The site on this Paraburkholderia head-tail connector protein posed a mixed chemical problem. Its helices displayed acidic, basic and neutral polar groups, while a neighboring loop exposed hydrophobic side chains. A binder had to cover the greasy surface while compensating the polar groups for the water they lost.

Target sequence: MAELVDARLVSGYLRIDAGAEDAVVRMLVDSAVQHATDYLNRRVFANETDLAAAVKSGTAGEHPMIVNAAIRAAILKLTAELFANRENSALGVVSEIPFSVRNLLRPHRITAGL

Starting nanobody (VHH): DVQLVESGGGSVQAGGSLRLSCAASGKSLSTYAVGWFRQAPGKEREGVAAGMWSIGRTYYADSVKGRFTVSLDNAENTVYLQMNSLKPEDTALYYCAAAGPRGSGGGTYRKEIYWGQGTQVTVSS

Computed backbone of the complex, before any changes:
Amino acid sequence: MAELVDARLVSGYLRIDAGAEDAVVRMLVDSAVQHATDYLNRRVFANETDLAAAVKSGTAGEHPMIVNAAIRAAILKLTAELFANRENSALGVVSEIPFSVRNLLRPHRITAGL
Amino acid sequence: DVQLVESGGGSVQAGGSLRLSCAASGKSLSTYAVGWFRQAPGKEREGVAAGMWSIGRTYYADSVKGRFTVSLDNAENTVYLQMNSLKPEDTALYYCAAAGPRGSGGGTYRKEIYWGQGTQVTVSS
Repeated sequence: MAELVDARLVSGYLRIDAGAEDAVVRMLVDSAVQHATDYLNRRVFANETDLAAAVKSGTAGEHPMIVNAAIRAAILKLTAELFANRENSALGVVSEIPFSVRNLLRPHRITAGL
Repeated sequence: DVQLVESGGGSVQAGGSLRLSCAASGKSLSTYAVGWFRQAPGKEREGVAAGMWSIGRTYYADSVKGRFTVSLDNAENTVYLQMNSLKPEDTALYYCAAAGPRGSGGGTYRKEIYWGQGTQVTVSS
């Protein structure tokens, strides 16, 4: 399944060399995606091919969507927050989602079942 | 809730091995992200290794890559950190932490994080 955010864009956004701290960066990006998708209360797919495959296999959930610029921006911003505090958020989970991140996600949030 | 108990720490000579255990009670760790952290005196706490079991990924700090392995035993509800080729600079208090699949938050999102009390690892040259 394709990644929601380009690894080189992440490195550039964090102002680090490509490949530097790859394990930490990968973990924090994965955590940011989990934070975002948990907030959205829906599965998010990189492209229509991945979404269609998930629908066919029954793993797409009730409200699947394709990632968009707002969700990618939210993931990048949250990754940067986690990176700045990585000694206290090494699992990428310690904080409420910042207001600026929530504003990017909220229009796409499904609140049924919450 | 989840309670975490670390064990397996101790003293070992450089080049030796230790296996740390992080046993959980309450909830199954298979849906949690579980990480190992360490803190040496006078230094900041740092992440060592982690598993995000829900997506089947593991992560390692550059300083331990190739020497340490993190794993989950579902039957024992225990995460292990196998530490091989230990060096004096690995000396630290080691903690495990688990982040749950979902926390409370009402209109805001939060995940719950649970920490163990730590186990000391000392590597002599």

Numbering runs sequentially along each chain, without an antibody scheme. All structures and binding effects here were inferred by computation, and none was observed experimentally.

## Mutant 1: A33T, Y59F, Y109W

The prediction for A33T, Y59F and Y109W together was that binding went sharply down. In the starting design, binder A33 grazed target L91, while binder Y59 and Y109 hydrogen-bonded to target D30 and D38, respectively. Losing both tyrosine hydroxyls may have left those carboxylates without partners, but the mutant had no reliable pose in which to check this.

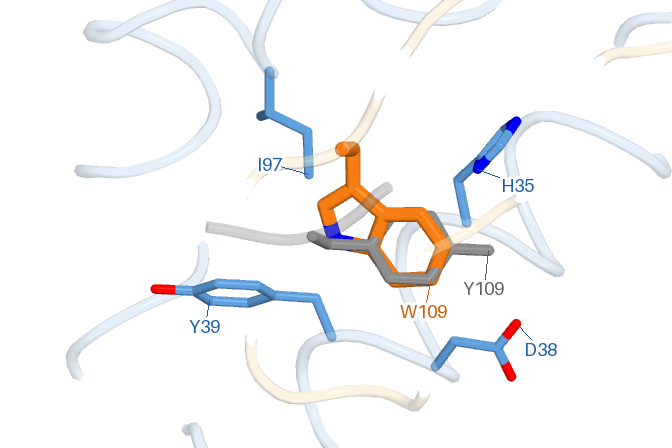
Y109W near target H35, D38, Y39 and I97, with the old side chain gray, the new one orange and target residues blue. Each close-up shows one of several predicted models, with close polar atoms joined by dashes; the text counts only contacts that most of the models share.

## Mutant 2: M52Q, T108S, R110N

With M52Q, T108S and R110N introduced, the computed verdict was impaired binding. Binder M52 had rested against target D30 and S31, binder T108 against target R102, and binder R110 lightly against target E96. The replacements removed nonpolar surface and a positive charge, but their effects could not be separated, and the new contacts were uncertain.

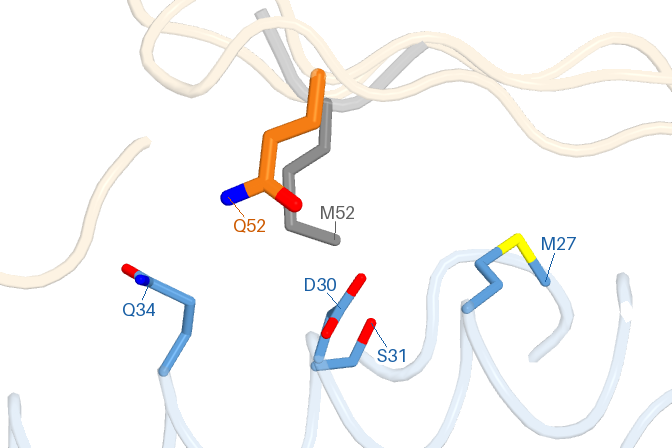
M52Q overlaid on the earlier pose, beside target M27, D30, S31 and Q34.

## Mutant 3: M52T, R57S, Y59Q

When the binder carried M52T, R57S and Y59Q, all in CDR2, its predicted affinity fell. Binder R57 had formed salt bridges with target E3 and D30, and binder Y59 had covered target R26 and M27. Serine removed a possible repulsion from target R26, but the combined loss of salt bridges and packing plausibly outweighed that. No dependable complex emerged.

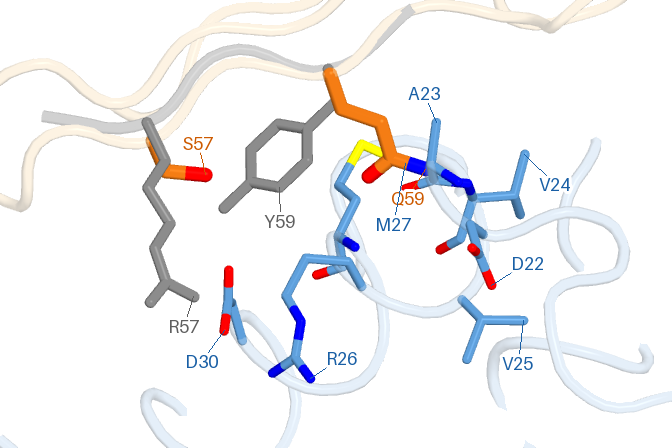
Y59Q and R57S overlaid on the earlier pose, near target A23, R26, M27 and D30.

## Mutant 4: Y59F

The Y59F mutant was predicted to bind less strongly. Phenylalanine retained the ring that had lain against target R26 and M27 but lacked the hydroxyl that bonded to target D30. Although its pose was unresolved, this single replacement suggested that the hydrogen bond mattered.

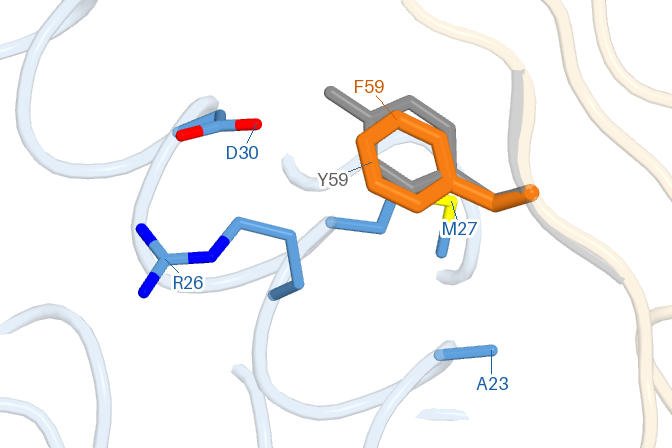
Y59F overlaid on the earlier pose, with target A23, R26, M27 and D30.

## Mutant 5: G106A

For G106A, the computed call was that binding went down. Binder G106, in CDR3, had only brushed target R109, and the mutant could not be placed reliably, so contacts did not explain the loss.

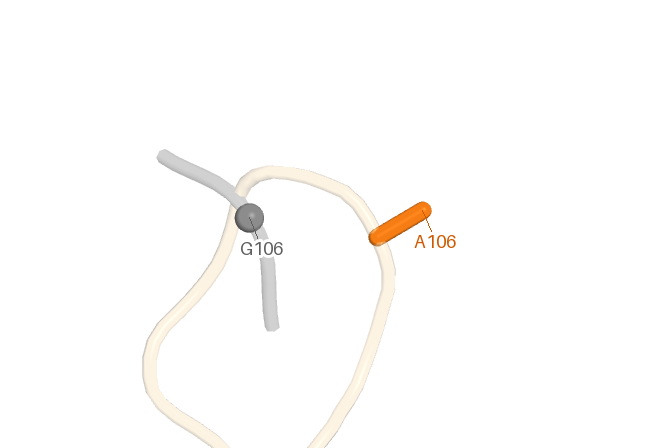
G106A overlaid on the earlier pose, with no target residue close enough to draw.

## Mutant 6: M52Q

With M52Q alone, the predicted verdict was impairment. Methionine had offered a flexible, largely nonpolar surface to target D30 and S31. An amide costs more to remove from water and perhaps found no compensating partner, though its placement was uncertain. The starting design remained the running best.

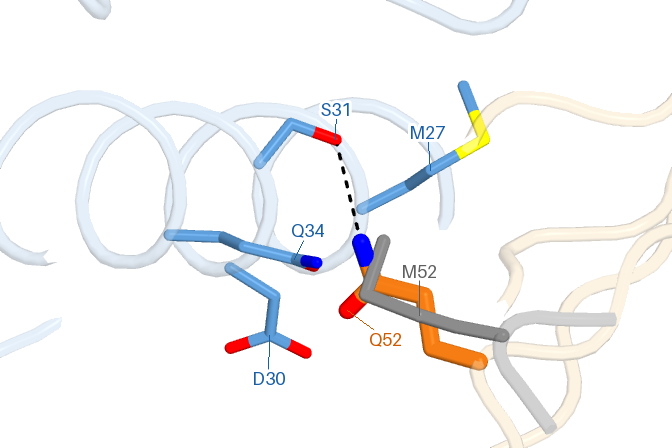
M52Q beside target M27, D30, S31 and Q34.

## Mutant 7: M52R, T108S, K111Y

Once the binder carried M52R, T108S and K111Y, its predicted affinity rose greatly. Binder R52 hydrogen-bonded to target S31, where methionine had only packed. Binder S108 gave up threonine's contact with target R102 and skimmed target D38, Y39 and I97. Binder Y111 exchanged lysine's salt bridge to target D38 for a hydrogen bond, lay against target H35, D38 and V93, and paired its backbone with that of target S95.

Its CDR3 neighbors adjusted too. The backbone of binder G107 gained hydrogen bonds to target D38 and R109, while binder Y109 stopped packing against target H35 and D38 and reached target E96. Tyrosine, offering both a ring and a hydroxyl, may have suited the mixed surface around position 111, but no replacement could be credited alone. All three were carried forward in the new running best.

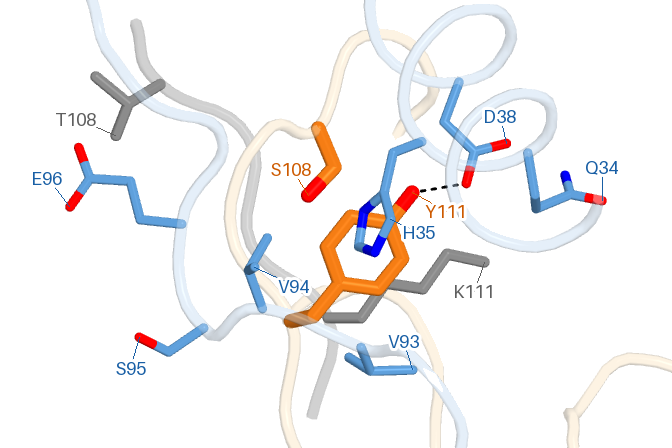
K111Y and T108S with target H35, D38, V93 and S95.

## Mutant 8: I55R, R110T, E112H

The mutant with I55R, R110T and E112H was expected to bind far less strongly. Binder I55 had leaned on target D30, binder R110 had formed a salt bridge with target E96, and binder E112 had no lasting target contact. Losing that bridge or crowding CDR2 with another arginine could have hurt, but no trustworthy pose settled the matter.

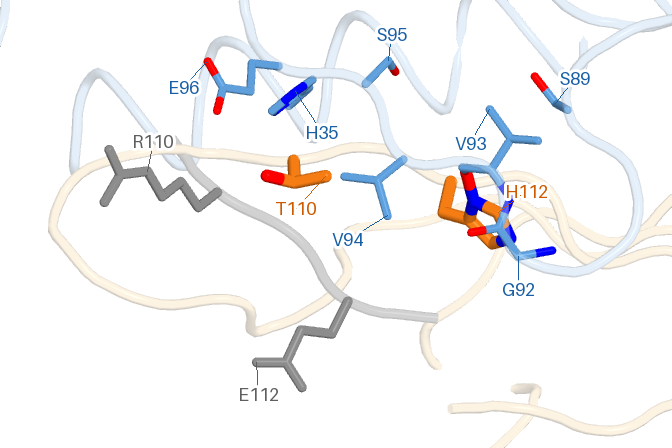
R110T and E112H near target H35, V93, S95 and E96.

## Mutant 9: R52M, R102P, S108T

The call for R52M, R102P and S108T was a steep drop in predicted binding. Restored binder M52 touched target D30 and S31 without arginine's hydrogen bond, and binder T108 made no steady contact. Binder P102 newly met target Q34, but binder G107 lost both backbone hydrogen bonds and binder Y109 left target E96. Proline's rigidity may have distorted CDR3, although either reversion could also have contributed.

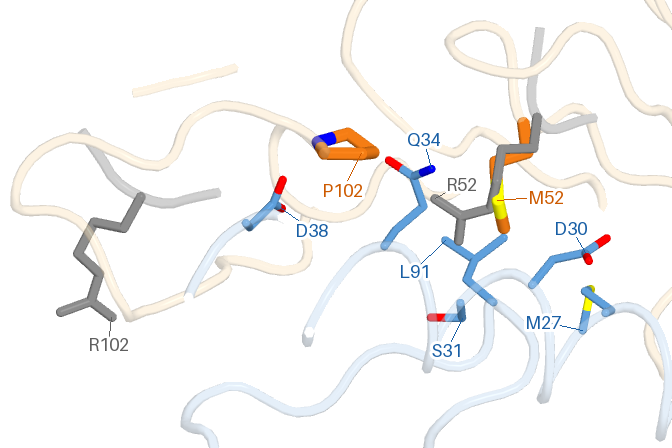
R52M and R102P with target D30, S31, Q34 and D38.

## Mutant 10: A50F, A97T, Y111N

Introducing A50F, A97T and Y111N brought a computed verdict of severe impairment, with no credible pose. Both binder alanines had lain at the edge of contact with target L91, where larger groups may not have fitted. Asparagine was also unlikely to replace the binder Y111 ring across target H35, D38 and V93.

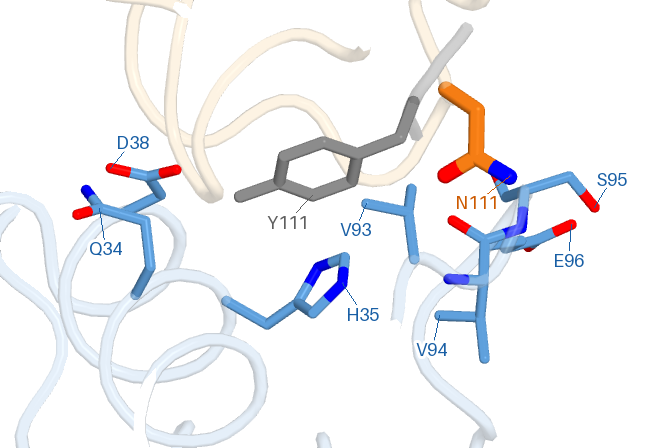
Y111N overlaid on the earlier pose, near target H35, D38, V93 and S95.

## Mutant 11: I113F

With I113F in the binder, modelled affinity fell steeply. This CDR3 isoleucine had nestled against target V93. Phenylalanine is also hydrophobic, so its larger, flatter shape was the likelier problem, though its own contacts could not be established.

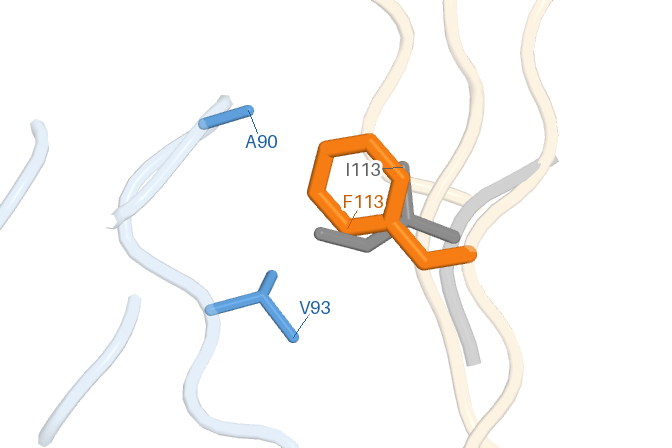
I113F overlaid on the earlier pose, beside target A90 and V93.

## Mutant 12: R52K, A97E, A99L

The mutant combining R52K, A97E and A99L was predicted to bind much less strongly. Binder K52 hydrogen-bonded to target Q34 instead of S31, binder E97 met target R86, and binder L99 contacted target L82, whereas alanine had touched target L91 and V93. The pose shifted, taking binder framework residue F37 from target A90 and L91 to V24 and R86. Added bulk and charge may have dislodged the binder from the hydrophobic loop.

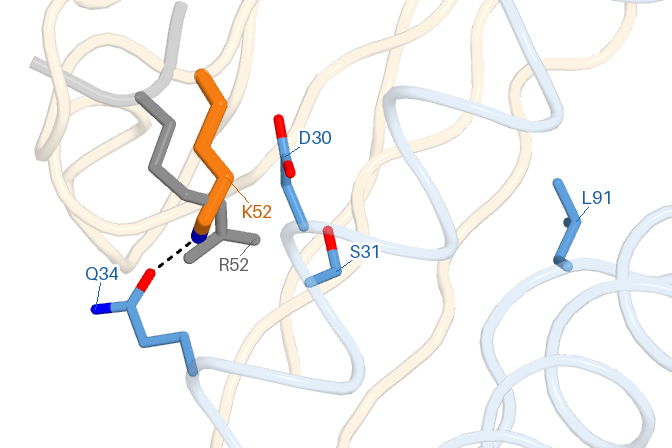
R52K with target D30, S31, Q34 and L91.

## Mutant 13: G106A

For G106A, now made on mutant 7, the computed call was that binding went up. Alanine kept glycine's light contacts with target D38 and N41 and also brushed target L114. Binder Y111 traded packing against target D38 for target I97 while keeping its hydrogen bonds.

The same replacement had lowered predicted binding in mutant 5, so its value depended on context. Perhaps only the rearranged CDR3 could accommodate a methyl group and a stiffer backbone. This mutant became the running best.

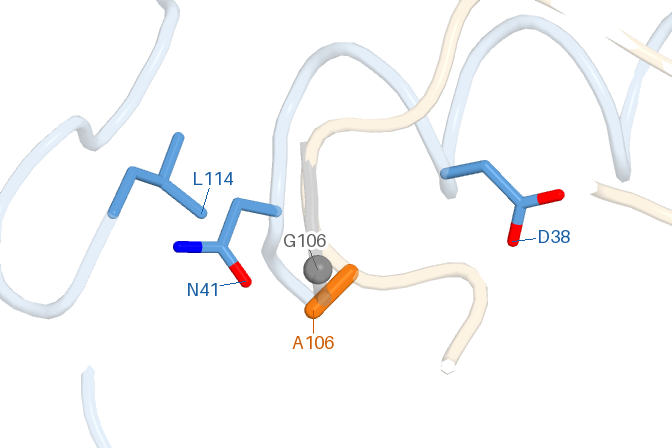
G106A near target D38, N41 and L114.

## Mutant 14: R52K, G105N, Y109R

With R52K, G105N and Y109R introduced, the predicted verdict was heavy impairment. Binder R52 had bonded to target S31, and binder G105 had grazed target D38. Binder Y109 had sat among target Y39, E96, I97 and R102, where arginine would forfeit aromatic packing and might be repelled by target R102. Without a reliable pose, the cause stayed open.

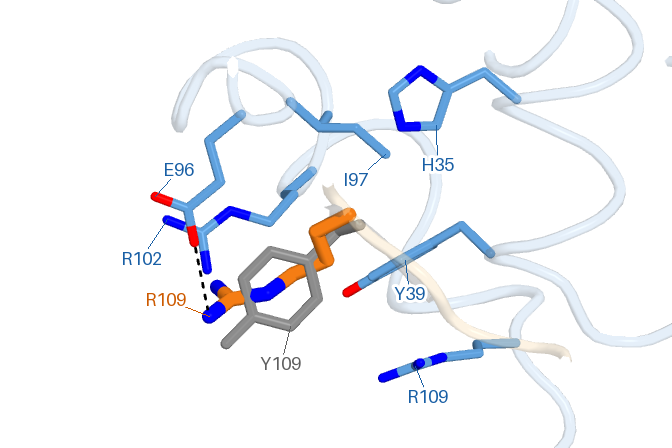
Y109R among target Y39, E96, I97 and R102.

## Mutant 15: A97S, Y111L, I113F

When the binder bore A97S, Y111L and I113F, its expected affinity fell sharply, and its placement became uncertain. Serine added polarity near target L91, and leucine could not reproduce tyrosine's hydrogen bond to target D38. Binder I113 had by now settled against target A90, and I113F alone had already been costly in mutant 11.

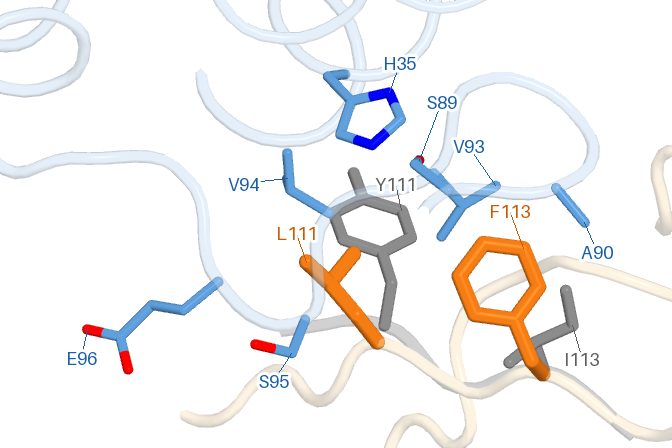
Y111L and I113F overlaid on the earlier pose, near target H35, A90, V93 and S95.

## Mutant 16: V34I

The V34I mutant was computed to bind far less strongly and gave no convincing pose. Binder V34, in CDR1, had made only glancing contact with target L91, too little to explain the loss. This position usually faces into the nanobody core, so the extra carbon may have disturbed internal packing.

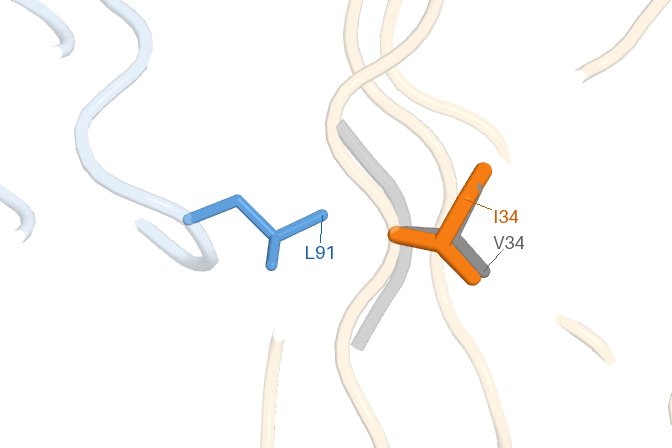
V34I overlaid on the earlier pose, near target L91.

## What the target favored

The overall best was mutant 13, carrying M52R, G106A, T108S and K111Y. It was predicted to bind far better than the starting design, with moderate confidence in its modelled interface.

Final sequence: DVQLVESGGGSVQAGGSLRLSCAASGKSLSTYAVGWFRQAPGKEREGVAAGRWSIGRTYYADSVKGRFTVSLDNAENTVYLQMNSLKPEDTALYYCAAAGPRGSGAGSYRYEIYWGQGTQVTVSS

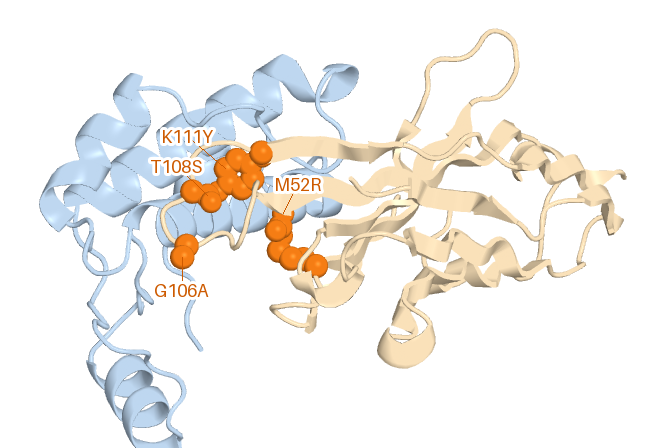
The final complex, with the target pale blue, the binder pale orange and side chains differing from the start as orange spheres.

Along the target's helices, the predictions favored hydrogen-bond donors that also packed. Binder R52 engaged target S31, binder R57 paired with target E3 and D30, and binder Y59 supplied its hydroxyl to target D30, which binder I55 also touched.

In CDR3, they favored tyrosines at binder positions 109 and 111, with backbone bonds to target I97 and S95 and a hydrogen bond from the latter tyrosine to target D38. Binder R110 supplied a positive charge for target E96, and binder G107 added backbone bonds. Alanine at binder position 106 helped only once R52, S108 and Y111 were present.

Over target A90, L91 and V93, they favored the existing nonpolar fit of binder F37, A99, I113 and W115. They argued against removing the binder Y59 hydroxyl or enlarging binder V34 or I113. Less directly, because those replacements came in groups, they also argued against giving up either CDR3 tyrosine at 109 or 111, or putting bulk or charge in place of the binder alanines facing the hydrophobic loop.